How does an antibody hold a surface that is half greasy and half polar? This site, on a toxin from Gammaproteobacteria, set tyrosines, a tryptophan and an isoleucine on helices beside histidines and polar loops. A binder had to cover the rings while still offering the polar groups partners to replace water.

The target sequence: MRFNVSREALEDLRAIGRYTQKIWGAAQRRKYLNGLDERFRFLATNPLISPLRAEFSPPVRIHHHDSHLIVYLVEDTHITIIRVLHGSMDIEAHLDN

The starting antibody Fv: VH: QVQLVESGGGLIQPGGSLRLSCAVSGFTVSDVAMTWVRQAPGKGLEWVSVIFVDGDTDYADSVVGRFTISRDNSKNTLYLQMNSLRAEDTAVYYCASPDPDRPPAGAFAYWGQGTLVTVSS VL: DIQMTQSPSTLSASVGDRVTITCRASQSISSWLAWYQQKPGKAPKLLIYDASKLQSGVPSRFSGSGSGTEFTLTISSLQPDDFATYYCQQTYDPTPITFGQGTKVDIK

The two are predicted to dock like this:
Amino acid sequence: MRFNVSREALEDLRAIGRYTQKIWGAAQRRKYLNGLDERFRFLATNPLISPLRAEFSPPVRIHHHDSHLIVYLVEDTHITIIRVLHGSMDIEAHLDN
Amino acid sequence: QVQLVESGGGLIQPGGSLRLSCAVSGFTVSDVAMTWVRQAPGKGLEWVSVIFVDGDTDYADSVVGRFTISRDNSKNTLYLQMNSLRAEDTAVYYCASPDPDRPPAGAFAYWGQGTLVTVSS
Amino acid sequence: DIQMTQSPSTLSASVGDRVTITCRASQSISSWLAWYQQKPGKAPKLLIYDASKLQSGVPSRFSGSGSGTEFTLTISSLQPDDFATYYCQQTYDPTPITFGQGTKVDIK
């Protein structure tokens, strides 16, 4: 499978990039964002590795990567990265759109 | 083997100046944002200033215009120049940083033991 | 600016007690929260980062939970070494950096 990144997830990634660059600099920002991209490709190849969380509307899958939660949907031909949220963030509050 | 060691504290009269140093071992002082935090006797922790990797700085409202944060890579040292000191500046001053190898965890993994600044007549 | 409010300001507890400390943020900080322990005359020591992740070398009786605006630090079975003051800190905004006012844990 391939992956798509939602508009909201792109904004999440931009915020992560700005924060990381400010505190750790450009090289560490690049390393961390590349790690997330590699994880998205892994999820596209292994889309069912994380359990479906039916308590959310719509139901989503949630995968942990370092300090972030990757929230995604499995669609017919691809996955969609919906959000990249910090740690144990209140997932319901951020998925109400 | 990360170590942060503050120095330069002492007794000073109101209106005086001091320069604090924080000697950094185990990483390069410019590899991660470096922060000063103070604690007045019997009180809580109060942020003072930060210098970011790109050299941008920021200050608490209580010290802006009087304090200047800087760093010197050749000495691997963080500085806090304190001018126009007031009694309310009396505190133990700590330098602190996140782990330079664990972005994006911005919590302060490393702290010095602190240096006491006393401002009194 | 993000204000952090801790409760209680002080508590008394016995060795073996389960201790819970609460930290509230004035706005959502997602999971960008740290907990520190400080003993008299010593620097703060990081216990918990990202709201729930245990710093290396910290005993497993310490745990953190919460997200958004409400967070807790729990000590499952208080030990003599745990009598100290505890601070929360938001790491959501790089500046201003803000701490809770502290919670002192005293021996009963």

Every structure and binding verdict here came from prediction, and none was measured. Binder residues carry HC or LC for the heavy or light chain, numbered sequentially along each, and unprefixed residues belong to the target.

In the starting model, the HC gripped the stretch from K22 to G25 and reached toward Y32 and H68, while the LC covered Y19, S67 and the region around H86. Each candidate was built on the best design so far, which we'll call the reference.

## Candidate 1: HC 105

We began in CDR-H3 with HC A105S, where the alanine only grazed W24. The swap was predicted to tighten the binder's grip, and this became the reference.

The serine hydrogen-bonded to S67. Elsewhere, HC P98 gained contact with I23, and LC W32 lost Y19. A small hydroxyl probably suited this spot because it could reach a polar partner while adding little bulk.

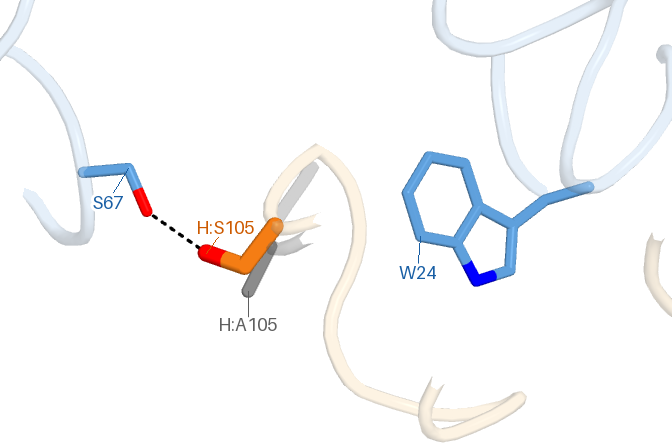
HC A105S near W24 and S67, with the old side chain gray, the new one orange and target residues blue. The close-ups each come from a single predicted structure, whose polar contacts are dashed; the description keeps to bonds found in a majority of the models.

## Candidate 2: LC 31 and 93

Next came LC S31L with LC D93N. The serine rested against H86, and the aspartate brushed Y19. Our calculations indicated that the pair disfavored complex formation, so it was dropped.

The leucine lay against G87, and the asparagine found no steady partner. LC S30 picked up H86, but LC D50 lost its packing there, and HC P98 left I23. A greasy side chain may have fitted this polar loop poorly, though the lost charge could also have mattered.

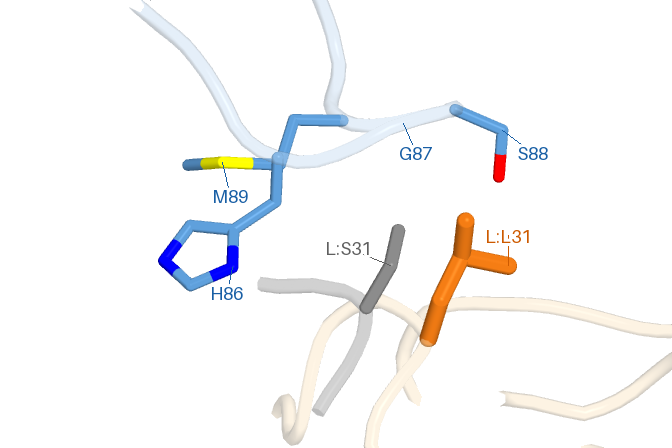
LC S31L beside H86, G87, S88 and M89.

## Candidate 3: HC 105 and LC 32

HC S105T altered the serine bonded to S67, while LC W32P replaced a tryptophan lying on H86. With both in place, the model suggested better binding, and both entered the reference.

The proline touched Y19 and H86, while the threonine only skimmed W24, D66 and S67. HC P104 added Y19 and W24, and the LC S31 backbone bonded to S88, although LC T91 lost its backbone hydrogen bond to Y19. Removing the bulky indole may have let CDR-H3 settle closer, but neither swap was tested alone.

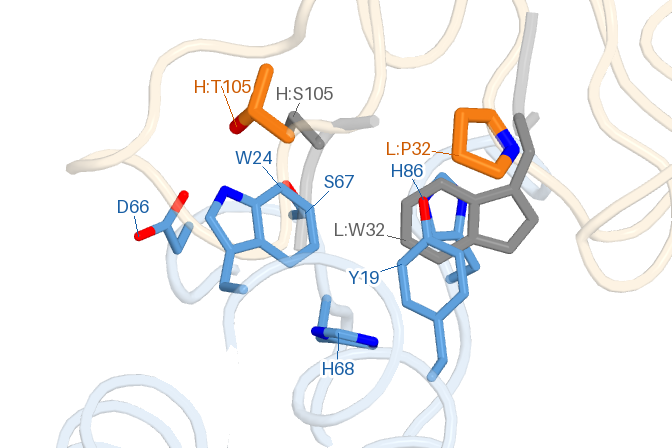
LC W32P and HC S105T among Y19, W24, D66, S67, H68 and H86.

## Candidate 4: HC 104

HC P104L changed a proline nestled among Y19, W24, Y32, S67 and H68. It was predicted to reduce affinity sharply, and the reference stood.

The binder adopted a different pose, with the leucine against F3, V5, L13, D37 and F40. Proline is compact and restrains the backbone, so the original fit probably depended on a loop shape or tight space that leucine could not respect.

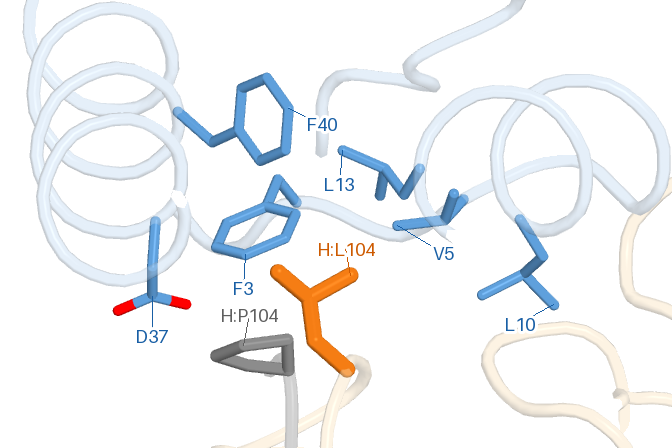
HC P104L near F3, V5, L13, D37 and F40, with the old binder laid onto the new pose.

## Candidate 5: HC 53

In CDR-H2, HC V53W enlarged a valine that touched W24 and G25 and made a backbone-to-backbone hydrogen bond with K22. We would expect this variant to bind about as tightly as the reference, and it was not kept.

The tryptophan preserved all those contacts, and HC T105 bonded to S67. The larger ring found no new partner, suggesting room here but little to gain by filling it.

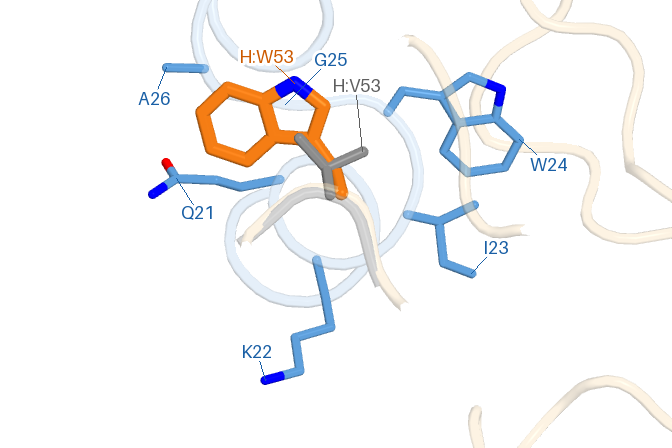
HC V53W beside K22, W24 and G25.

## Candidate 6: HC 53 and LC 32

HC V53T revisited that valine on W24 and G25, while LC P32R replaced the proline on Y19 and H86. Predicted binding held steady, leaving the reference unchanged.

The threonine kept only W24, and the arginine retained both of the proline's partners. LC T91 regained its bond to Y19 and LC P94 reached K22, while HC P104 lost W24 and LC D50 lost packing on S67. The gains and losses may simply have balanced.

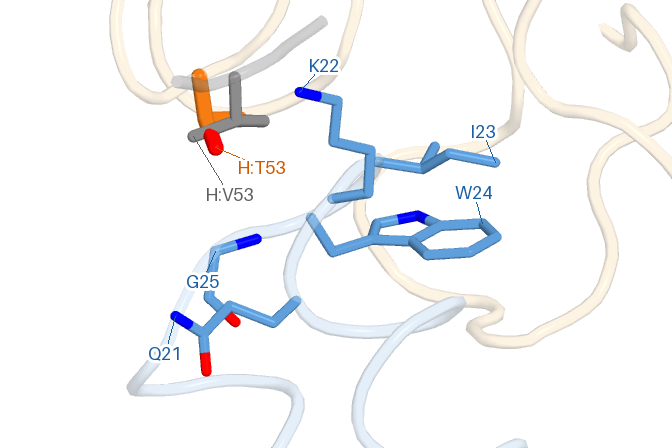
HC V53T against the stretch from Q21 to G25.

## Candidate 7: LC 30 and 32

Within CDR-L1, LC S30T changed a serine that hardly reached H86, and LC P32Q replaced the proline on Y19 and H86. The pair tightened the modelled grip, and both were carried forward.

The threonine remained peripheral, and the glutamine lay against H86. LC T91 recovered its backbone bond to Y19, while backbone bonds from HC V53 to K22 and LC S31 to S88 disappeared, as did the HC P104 contact with W24. A flexible, polar amide might suit a histidine neighbor, but these contacts did not clearly explain the gain.

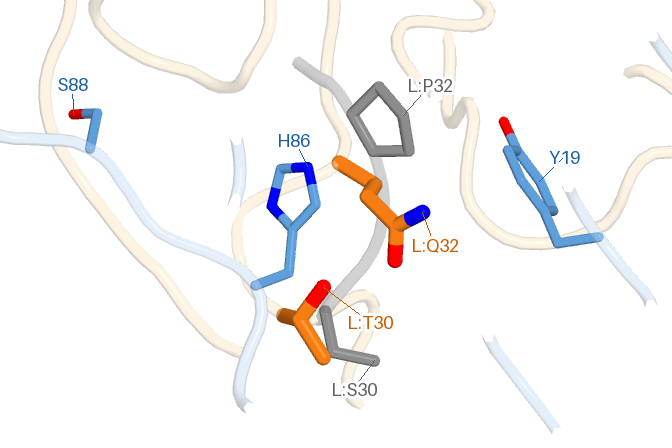
LC P32Q and LC S30T near Y19, H86 and S88.

## Candidate 8: LC 30 and 32

LC T30Y and LC Q32Y put aromatic rings where the threonine grazed H86 and the glutamine rested on it. The calculations indicated that this disfavored the complex, and we kept the reference.

LC Y30 reached M89 and H94, LC Y32 covered Y19 and H86, and LC S31 gained H86. More contact therefore did not mean a better design. Two rigid rings may have been awkward to accommodate, though neither could be blamed individually.

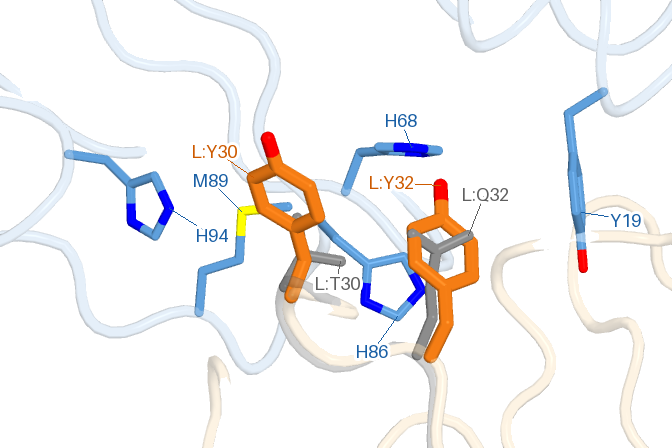
LC Q32Y and LC T30Y among Y19, H68, H86, M89 and H94.

## Candidate 9: HC 103 and 104

HC P103I and HC P104M replaced adjacent prolines, the first on W24 and Q28, the second on Y19, Y32, S67 and H68. The modelled binding was far worse, and both swaps were discarded.

The isoleucine added Y32, and the methionine reached I16 but left S67. Three polar links vanished: HC D54 to K22, LC D50 to S67, and LC K53 to the D66 backbone. A bulkier, looser loop plausibly shifted the binder enough to disturb both chains.

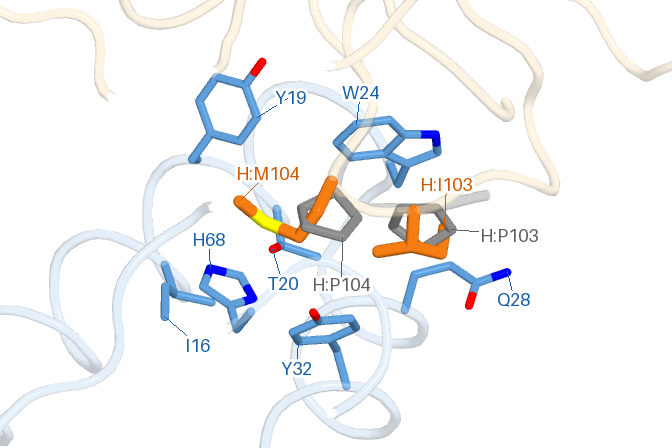
HC P103I and HC P104M among I16, Y19, T20, W24, Q28, Y32 and H68.

## Candidate 10: HC 53 and LC 30

HC V53Q changed the valine on W24 and G25, and LC T30H the threonine at the edge of H86. Together they were predicted to reduce affinity greatly, and neither was retained.

The model could not place this binder reliably, so there were no trustworthy contacts to interpret. Since HC 53 had tolerated both tryptophan and threonine, neither size nor polarity alone offered an explanation.

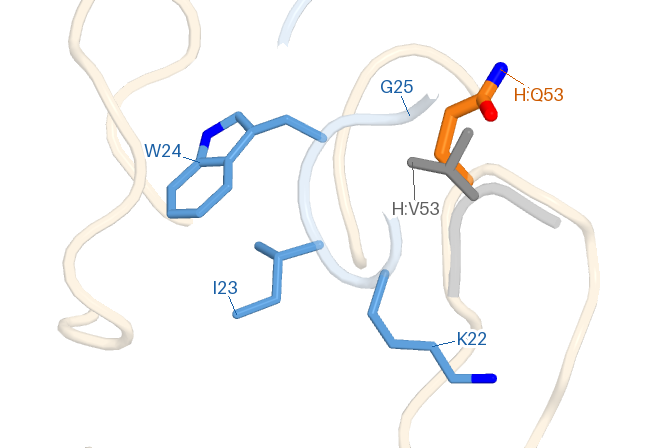
HC V53Q near K22, I23, W24 and G25, with the variant laid onto the earlier design's pose.

## Candidate 11: HC 56 and LC 92

HC D56E lengthened an acid salt-bridged to K22, while LC Y92A trimmed a ring that scarcely met Y19. We would expect much the same binding from this variant, so the reference stayed.

The glutamate kept the salt bridge, although HC D54 lost its own. The alanine remained marginal, and LC S31 picked up G87. One well-placed acid may have sufficed here, and the tyrosine ring seemed dispensable.

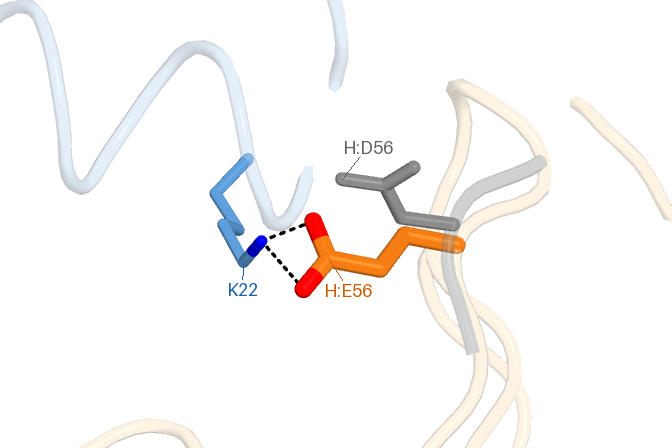
HC D56E beside K22.

## Candidate 12: HC 53 and LC 30

HC V53T, at the valine on W24 and G25, was now paired with LC T30S, reverting the threonine that skimmed H86. Computed binding was essentially level, and neither swap was adopted.

HC T53 again held only W24, while the serine touched M89. This hinted that the glutamine had mattered more in candidate 7, though the accompanying HC swap prevented a clean test.

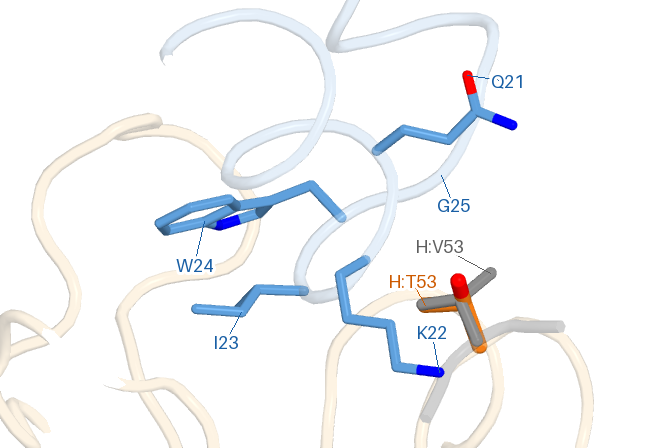
HC V53T alongside K22, I23, W24 and G25.

## Candidate 13: LC 94

In CDR-L3, LC P94T replaced a proline lying across Y19, K22 and I23. The predicted grip stayed about as it was, and so did the reference.

The threonine retained all three partners, while HC P98 gained I23 and HC P104 lost Y19. This position apparently could manage with another compact side chain.

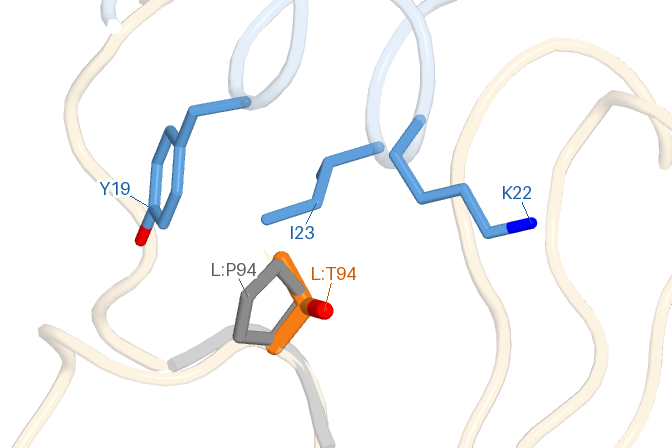
LC P94T against Y19, K22 and I23.

## Candidate 14: HC 103

HC P103M changed only the proline on W24 and Q28. Our calculations indicated that it weakened the complex, and it was set aside.

The methionine added T20 and Y32, and HC V53 regained its backbone bond to K22, but HC P104 lost Y19. As in candidate 9, losing proline's restraint probably cost more than the extra hydrophobic contact repaid.

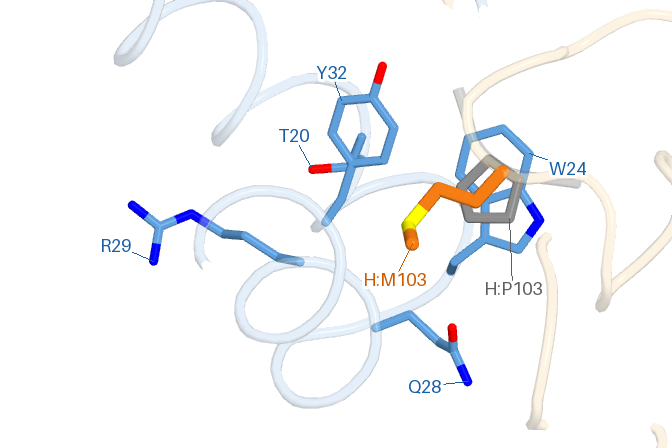
HC P103M among T20, W24, Q28, R29 and Y32.

## Candidate 15: LC 52

LC S52A removed a CDR-L2 hydroxyl from a residue only just within reach of S88. The model suggested unchanged binding, and the reference was retained.

The alanine was equally peripheral, so the hydroxyl had probably contributed little.

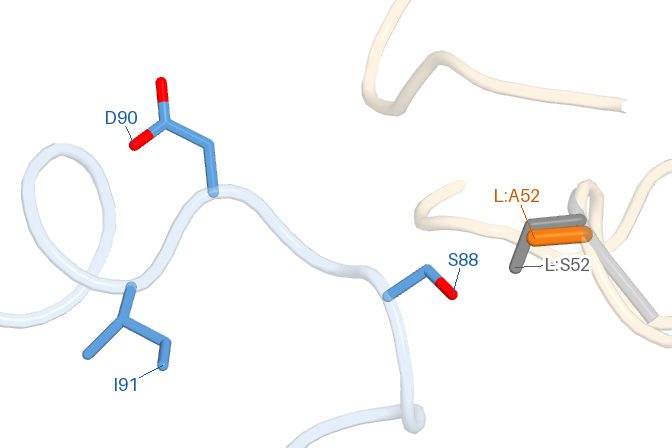
LC S52A near S88, D90 and I91.

## What this target wanted

The best design overall was candidate 7, carrying HC A105T, LC S30T and LC W32Q relative to the start. It was predicted to bind far better than the starting antibody, with a confidently modelled interface.

Its sequence: VH: QVQLVESGGGLIQPGGSLRLSCAVSGFTVSDVAMTWVRQAPGKGLEWVSVIFVDGDTDYADSVVGRFTISRDNSKNTLYLQMNSLRAEDTAVYYCASPDPDRPPTGAFAYWGQGTLVTVSS VL: DIQMTQSPSTLSASVGDRVTITCRASQSITSQLAWYQQKPGKAPKLLIYDASKLQSGVPSRFSGSGSGTEFTLTISSLQPDDFATYYCQQTYDPTPITFGQGTKVDIK

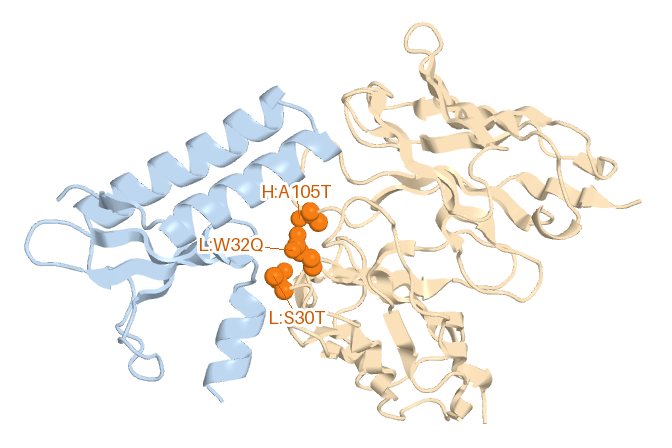
The final complex, with the target pale blue, the binder pale orange and side chains that differ from the start as orange spheres.

The predictions favored prolines at HC 103 and 104, fitted against W24, Q28, Y19, Y32 and H68, followed by a small hydroxyl at HC 105, which bonded to S67 in the final model. They kept acidic side chains at HC 54 and 56 facing K22, and a compact residue at LC 94. Beside H86, the best design had glutamine at LC 32 and small polar residues at LC 30 and 31.

Other anchors were never varied. HC V32, A33 and P98 packed around I23 and W24, the backbones of HC A33, HC D99 and LC T91 bonded to I23, W24 and Y19 respectively, and LC D50 and K53 held S67 and the D66 backbone.

Above all, the predictions argued against trading the HC 103 and 104 prolines for larger hydrophobic residues. They also disfavored paired tyrosines in CDR-L1, LC S31L with D93N, and HC V53Q with LC T30H. At this site, they favored a compact fit with well-placed polar partners over added bulk.